The target was a DUF5133 domain-containing protein from Streptomyces.

Target sequence: MLMPHPEVLRRLLAEYEAAAVDEPAGATGEPGPRTRDLAYTLCVSTGTRDVRRALEAARRQLADALEPAPVPGGAHAGVAD

Starting antibody Fv, numbered sequentially along each chain (H: heavy, L: light, target residues unprefixed): VH: QVQLQESGPGLVKPSETLSLTCTVSGFSVSSHEVHWVRQAPGKGLEWLGVINGSGITFYNTPFTSRLTISVDTSKNQFSLKLSSVTAADTAVYYCARDDDGSFDHWGQGTLVTVSS VL: EIVLTQSPDFQSVTPKEKVTITCRASQSVDSDLHWYQQKPDQSPKLLIKHASTLESGIPSRFSGSGSGTDFTLTINSLEAEDAATYYCQQTYEFQLTFGQGTKLEIK

Here is the predicted structure of the unmutated complex.
């Protein structure tokens, strides 16, 4: 299963979090339309079936992508997916 | 009353594209996901993929290079295309409605045979 | 991918007996596990949803139990019409999977 590039996940998370602030939950707790669409996109991108698990998976993958490369000279430019 | 019905050619030549339509009624295409499932003769169920009313898809990994699922909301129709078929793609093809995670309604299925 | 392994693959059973079919998931699927019945030349039919909820119109002799990785479908007092193949399915991930199926025949 192909995982999105970390930059794509970071952007989706930022957009989701901004939408959640801009679109407060309705009276029954339902998210606004943009928040709901971004949640679904996060779910599909992470292979998960609810937004809480999608957020956890995305944040874990971003944390893993921050592991330092052993190459302080920037040598491995051709490996990125 | 919820109904799904598959239709399409029953015979497809090897290397060509298998093309099927699922016509639905009794529910809004925007309210439920629809899945495609196939079953080779005498074999088990194989999930192919899913689409929502906005056209967002997720495909079973072995099919990602050959499968296209689409929706036409004006016709209440979902479509499946599977390219570069071989005899291994001979199966009964089903569409099914996802209702809160389970498939509560299935079409009758349509047999597609891949043969020269 | 979450693999679902059913047991047994095949069982020949006597009417009125209790039948138990198991489904084991390779990782937790919480309660997102469903059971289907398929008779020859028919579409699958939903029996049990979310591990233990009986679908409307399904006879009460069918029941489901389990959560996490170990699930059971039970038929109390088998009827002749229950001769079919039974599949479990997980919907915990978008990569949906079915078990390989369990075929029940009447002795």
């Amino acid at each position: 299963m192909l995982m999105p590039h970390p930059e794509v996940l970071r952007r989706l998370l930022a957009e989701y979090e901004a939408a959640a602030v801009d679109e407060p939950a309705g009276a029954t707790g339902e998210p606004g339309p943009r928040t709901r669409d971004l949640a679904y996109t996060l779910c599909v991108s992470t292979g998960t079936r609810d937004v809480r698990r999608a957020l956890e998976a995305a944040r874990r993958q971003l944390a893993d992508a921050l592991e330092p490369a052993p190459v302080p000279g920037g040598a491995h430019a051709g490996v990125a997916d | 009353q919820v109904q799904l019905q598959e239709s399409g050619p029953g015979l497809v030549k090897p290397s060509e594209t298998l093309s099927l339509t699922c016509t639905v009624s009794g529910f809004s295409v925007s309210s439920h996901e629809v899945h495609w499932v196939r079953q080779a003769p005498g074999k088990g169920l194989e999930w192919l993929g899913v689409i929502n009313g906005s056209g967002i898809t997720f495909y079973n990994t072995p099919f990602t290079s050959r499968l296209t699922i689409s929706v036409d909301t004006s016709k209440n129709q979902f479509s499946l295309k599977l390219s570069s078929v071989t005899a291994a793609d001979t199966a009964v093809y089903y569409c099914a409605r996802d209702d809160d995670g389970s498939f509560d309604h299935w079409g009758q299925g349509t047999l597609v045979t891949v043969s020269s | 991918e979450i693999v679902l392994t059913q047991s047994p693959d095949f069982q020949s059973v006597t009417p009125k007996e209790k039948v138990t079919i198991t489904c084991r998931a390779s990782q937790s699927v919480d309660s997102d596990l469903h059971w289907y019945q398929q008779k020859p030349d028919q579409s699958p039919k939903l029996l049990i949803k979310h591990a233990s909820t009986l679908e409307s119109g399904i006879p009460s002799r069918f029941s489901g139990s389990g959560s996490g990785t170990d699930f059971t479908l039970t038929i109390n007092s088998l009827e002749a019409e229950d001769a079919a193949t039974y599949y479990c399915q997980q919907t915990y991930e978008f990569q949906l999977t079915f078990g390989q199926g369990t075929k029940l025949e009447i002795k």

Every structure and binding change we will discuss came from computer prediction, and none was measured.

## Variant 1

We began with H:N52->R in CDR-H2 and L:T91->S in CDR-L3, a pair expected to weaken the complex. In the starting design, our first reference, H:N52 rested against the target's Y40, and L:T91 only grazed R49. The variant could not be placed reliably on the target. Perhaps arginine's broad, charged tip fitted poorly beside Y40, but we could not separate the two substitutions.

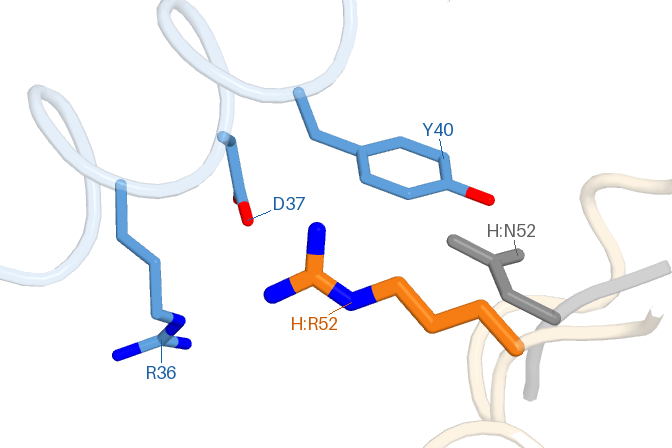
H:N52->R, with the old side chain gray, the new one orange, and target residues R36, D37 and Y40 blue. In every panel, a dashed line is a polar contact in that particular model; some don't hold up in repeat predictions, and the text doesn't count them.

## Variant 2

After H:E33->Y, L:Y92->W, L:Q95->I and L:L96->W, the binder was predicted to bind more loosely. H:E33, in CDR-H1, had hydrogen-bonded to Y40 and formed a salt bridge with R49. In CDR-L3, L:Y92 had held R53, L:L96 had brushed R49, and L:Q95 had lacked a steady partner. No dependable binding arrangement emerged, possibly because an acid was lost while bulky rings were added.

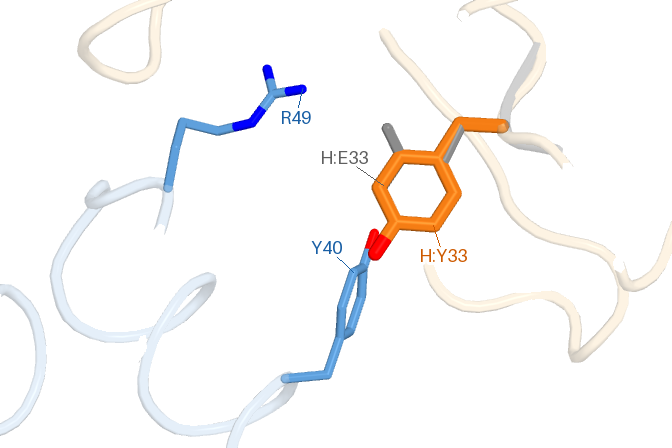
H:E33->Y beside target Y40 and R49, overlaid on the reference pose.

## Variant 3

Going by the prediction, H:E33->F with H:I56->A probably left the binder holding the target less tightly. Phenylalanine could not reproduce the glutamate's polar bonds to Y40 and R49, and alanine removed most of a CDR-H2 side chain that had leaned on Y40. Either loss might have mattered, although the modelled complex was too uncertain to tell.

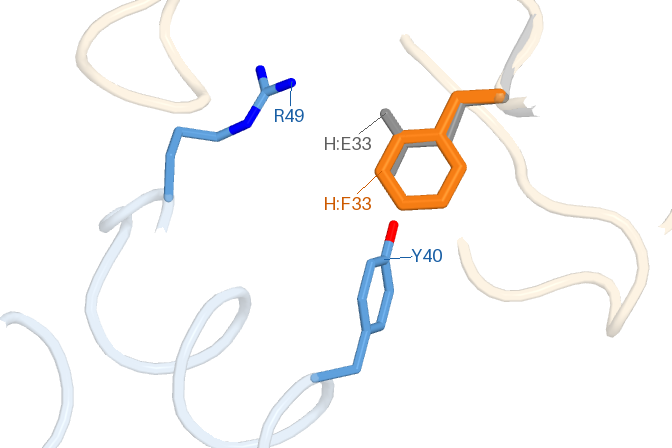
H:E33->F near target Y40 and R49, superimposed on the reference pose.

## Variant 4

Next came H:D98->E in CDR-H3 and L:E93->Q in CDR-L3, which were expected to strengthen the complex greatly. H:E98 kept the salt bridge to R49 with a side chain one carbon longer, while L:Q93, like its predecessor, only skimmed G47 and R49.

The contacts changed around them. L:T91 gained a backbone hydrogen bond to R49, L:L96 settled against that arginine, and H:I56 reached D37. Meanwhile, H:E33 lost its bonds to Y40 and R49, and L:F94 came off Y40. The longer acid may have let R49 sit better against the light chain, though neither substitution was tested alone. Both went into the new reference.

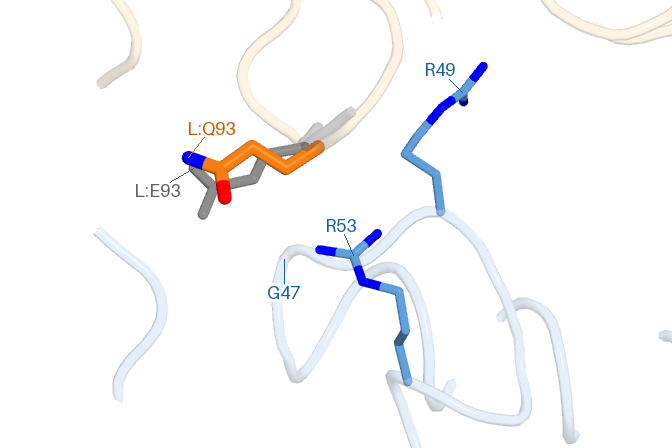
L:E93->Q with target G47, R49 and R53.

## Variant 5

After H:S102->P and L:T91->S, the binder was predicted to bind far more loosely. Neither serine nor proline at H:102 made a lasting target contact, but L:S91 lost the backbone hydrogen bond to R49. CDR-H2 also loosened: H:S54 and H:I56 let go of D37, and H:F58 of V44, although L:F94 picked up Y40 and C43. Proline restricts the backbone, so it may have acted indirectly by reshaping CDR-H3.

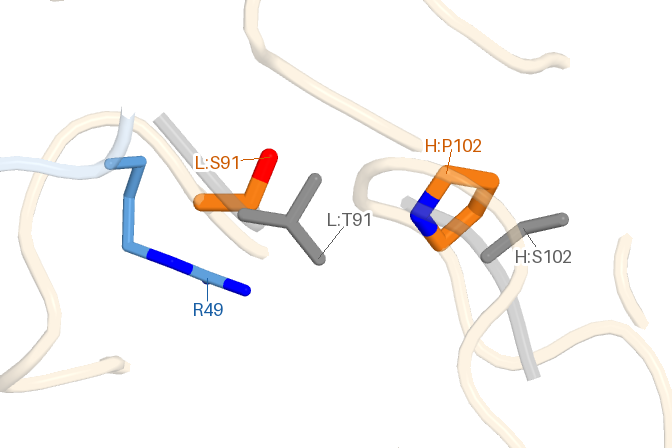
L:T91->S and H:S102->P with target R49.

## Variant 6

As modelled, H:T57->L, H:F58->W, L:Y92->Q and L:L96->W probably left the binder much less tightly attached. In the reference, H:F58 lay against V44, which H:T57 just reached, while L:Y92 engaged R53 and L:L96 flanked R49. The variant had no trustworthy placement. Two tryptophans at already occupied spots may have crowded the interface.

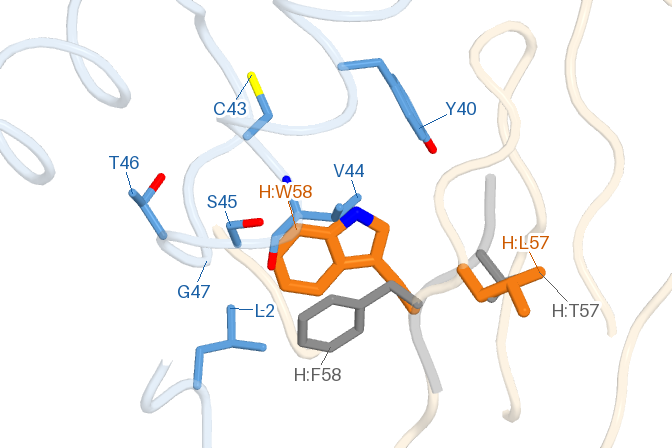
H:F58->W and H:T57->L on the reference pose, with target residues including L2, Y40 and V44.

## Variant 7

H:T57->L, now paired with H:F58->M, was expected to weaken the complex severely. Both positions had been beside V44, and we had no reliable view of their new contacts. Methionine is greasy and flexible, so simply keeping this stretch hydrophobic appeared insufficient. The leucine shared with variant 6 could also have been responsible.

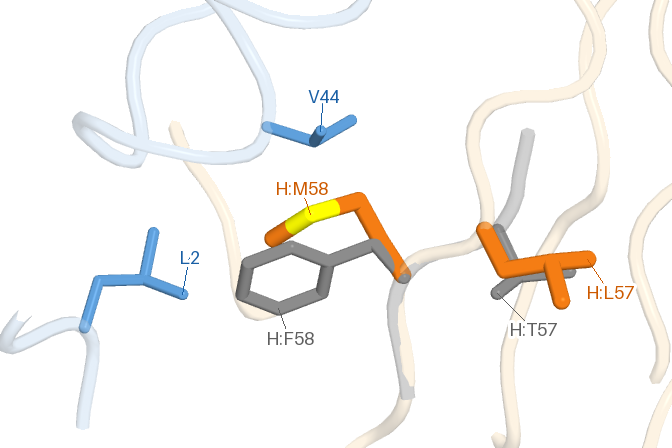
H:F58->M and H:T57->L near target L2 and V44, overlaid on the reference pose.

## Variant 8

After H:N52->T, H:I56->L, L:Y92->R and L:Q93->S, predicted binding was much looser. H:N52 had met Y40, and H:I56 had spanned D37, Y40 and V44 along one face of a helix. L:Y92 had lain against R53, with L:Q93 at the margin. No clear pose remained. Leucine's different branching might have spoiled the helix fit, or the new arginine might have repelled R53.

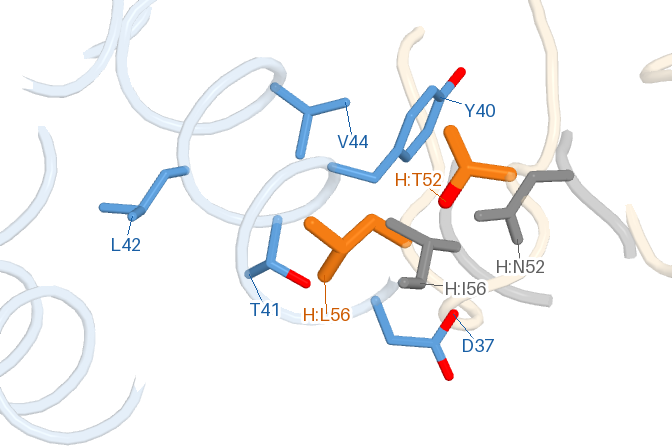
H:I56->L and H:N52->T on the reference pose, with target residues including D37, Y40 and V44.

## Variant 9

By the computed estimate, H:E98->D with L:F94->G probably left the binder gripping far less tightly. H:E98 had paired with R49. L:F94 had nestled among V44, G47, T48 and R49, with a backbone-to-backbone hydrogen bond to G47. Glycine removed the ring and made the backbone more flexible, a plausible reason why no convincing complex emerged, though the shorter acid may have contributed.

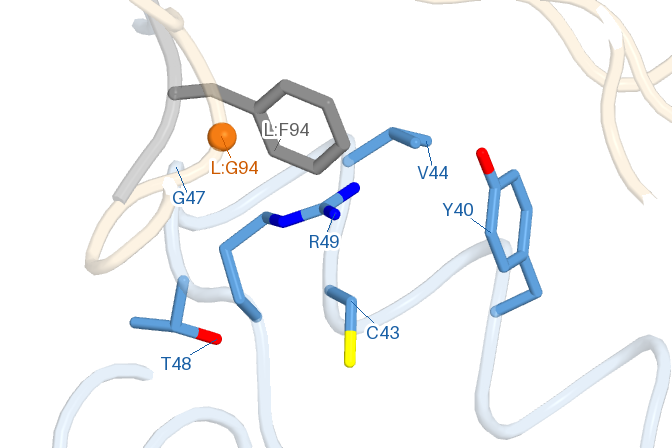
L:F94->G on the reference pose, among target Y40, C43, V44, G47, T48 and R49.

## Variant 10

Together, H:I56->Y, L:T91->Q, L:Y92->W and L:Q93->D were expected to weaken the complex sharply. Three of these enlarged residues already in contact: H:I56 on the helix, L:T91 at R49 and L:Y92 at R53. The fourth put an acid at the fringe near G47 and R49. Crowding was a reasonable guess, but the binder's position was too uncertain to confirm it.

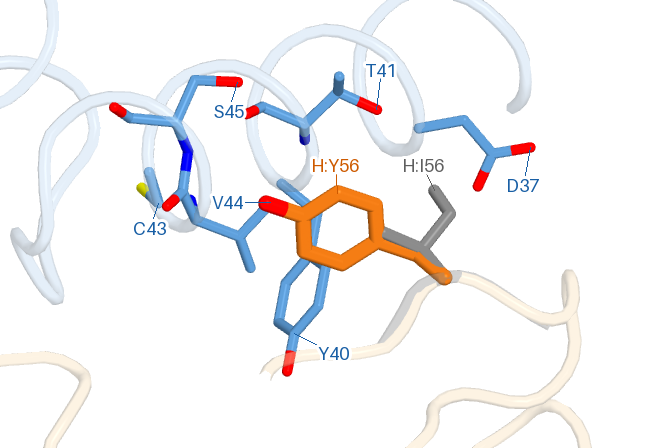
H:I56->Y on the reference pose, beside target residues including D37, Y40, T41 and V44.

## Variant 11

After L:Y92->F and L:L96->I, the binder was predicted to bind far more weakly. These were conservative substitutions: one removed a hydroxyl from the ring against R53, and the other moved a branch point beside R49. Even so, the prediction no longer settled on a pose. The old contacts did not readily explain so large an effect.

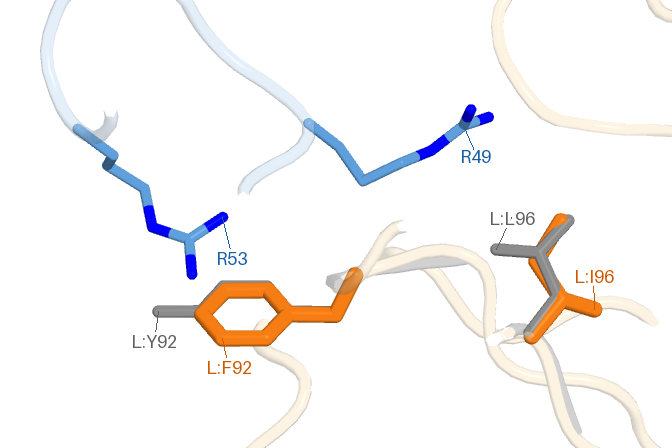
L:Y92->F and L:L96->I with target R49 and R53, superimposed on the reference pose.

## Variant 12

As modelled, H:N52->G, H:S54->G, L:Y92->R and L:F94->T probably left the binder with a much weaker hold. The glycines removed side chains that had touched Y40 and hydrogen-bonded to D37, respectively. CDR-L3 lost both aromatic rings, one from R53 and one from the patch around G47. The new contacts were unresolved, but stripping both sides of the interface plausibly cost too much.

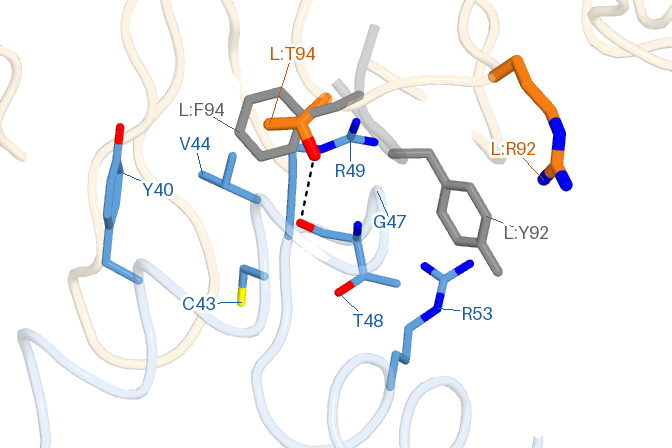
L:F94->T and L:Y92->R with target residues including V44, G47, R49 and R53.

## Variant 13

The combination of H:N52->L, H:E98->D, H:D100->G and L:Q93->E was expected to weaken the complex greatly. H:D100 had made no steady contact and L:Q93 only glancing ones, so suspicion fell more naturally on the changes at H:N52, against Y40, and H:E98, paired with R49. Without a reliable pose, that remained an inference. Variant 4 was still the reference.

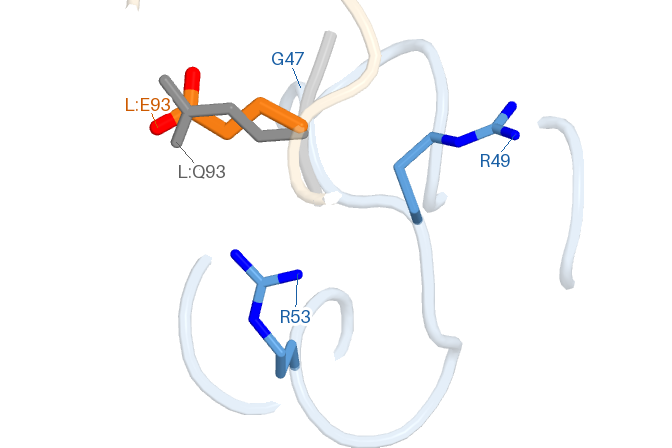
L:Q93->E near target G47, R49 and R53, overlaid on the reference pose.

## Variant 14

After H:N52->K, H:F58->G, H:G101->D and L:T91->S, the binder was predicted to bind tighter. H:K52 kept the contact with Y40 and also lay against D37, forming a salt bridge with it. In CDR-H3, H:D101 added a salt bridge to R49, which glycine had scarcely reached. L:S91 retained the backbone hydrogen bond to R49 and pressed against it too. H:G58 gave up most of the contact with V44, while L:F94 gained Y40 and C43.

The two new charge pairs offered the simplest explanation, though no substitution was isolated. Arginine at H:52 had appeared in a poorer variant, so side-chain shape or the accompanying residues presumably mattered as well as charge. We carried all four substitutions forward.

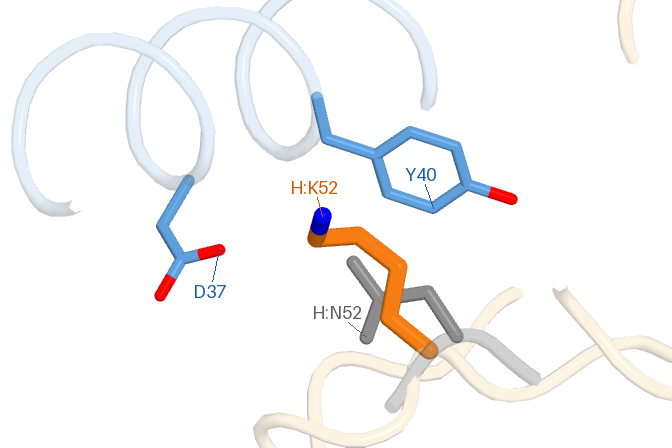
H:N52->K beside target D37 and Y40.

## Variant 15

Going by the prediction, L:Q93->E with L:Q95->P probably left the binder holding the target more tightly. Neither position made much contact before or after: L:E93 stayed at the edge of G47 and R49, now also grazing R53, and L:P95 still only brushed M1.

The gains came in the heavy-chain framework. H:W47 met M1, while H:T61 hydrogen-bonded to the M1 backbone and rested on the target's L2. L:S91 lost its packing against R49, and L:F94 its contact with Y40. Proline may have stiffened CDR-L3 in a shape that favored this seating. This variant became the reference.

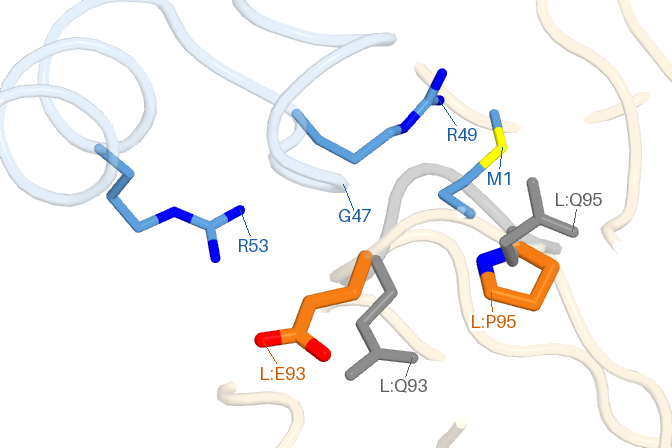
L:Q93->E and L:Q95->P with target M1, G47, R49 and R53.

## Variant 16

The reversions H:E98->D and L:S91->T were expected to weaken the complex. Both the salt bridge and the backbone hydrogen bond to R49 survived, so the contacts did not explain the decline. It fitted a preference for glutamate at H:98, as in variant 4, but again two substitutions had come together. We kept neither.

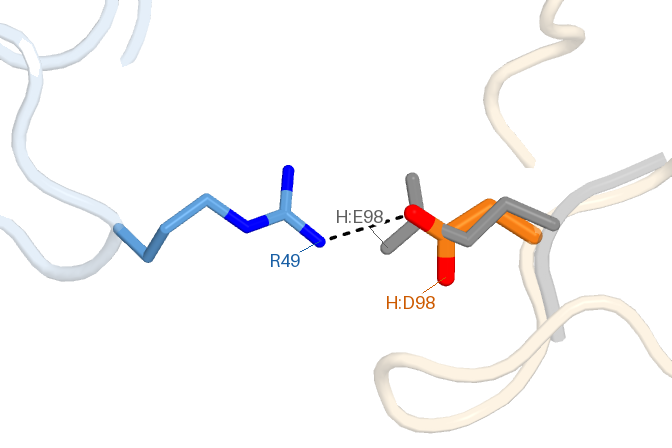
H:E98->D beside target R49.

## What the predictions favored

Variant 15 was the best design overall, with a confidently modelled interface and far stronger predicted binding than the start. It carried H:N52->K, H:F58->G, H:D98->E, H:G101->D, L:T91->S and L:Q95->P, with L:93 back at its original glutamate.

Final sequence: VH: QVQLQESGPGLVKPSETLSLTCTVSGFSVSSHEVHWVRQAPGKGLEWLGVIKGSGITGYNTPFTSRLTISVDTSKNQFSLKLSSVTAADTAVYYCAREDDDSFDHWGQGTLVTVSS VL: EIVLTQSPDFQSVTPKEKVTITCRASQSVDSDLHWYQQKPDQSPKLLIKHASTLESGIPSRFSGSGSGTDFTLTINSLEAEDAATYYCQQSYEFPLTFGQGTKLEIK

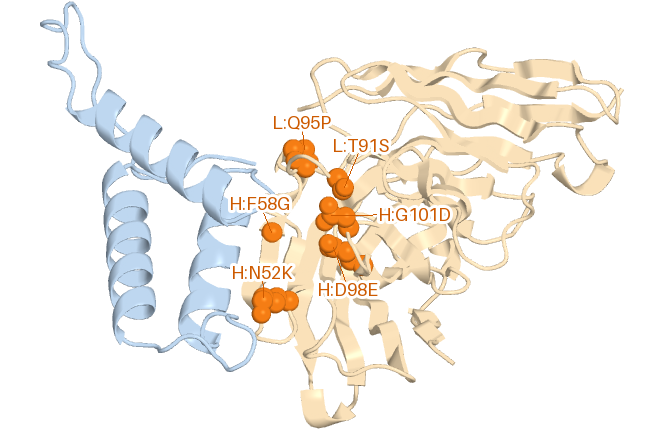
The whole final complex, with the target pale blue, the binder pale orange, and side chains that differ from the start as orange spheres.

So what did this target want? The predictions favored surrounding its R49, with acids at H:98 (preferably glutamate) and H:101, a backbone hydrogen bond from a small residue at L:91, and leucine at L:96. They favored phenylalanine at L:94, across C43, V44 and the G47 to R49 loop, and tyrosine at L:92, against R53. On the helix bearing D37 and Y40, the preferred set was lysine at H:52, a hydrogen-bonding serine at H:54 and isoleucine at H:56, with H:E33 beside Y40. Framework residues H:W47 and H:T61 held the target's N-terminus.

The predictions went against variants with aromatic rings at H:33, larger residues at H:56 or L:96, leucine at H:57, proline at H:102, or any tested replacement of L:Y92 or L:F94. Those substitutions always came in groups, so each warning was tentative. Overall, the predictions favored pairing the target's charges while preserving the aromatic contacts of CDR-L3.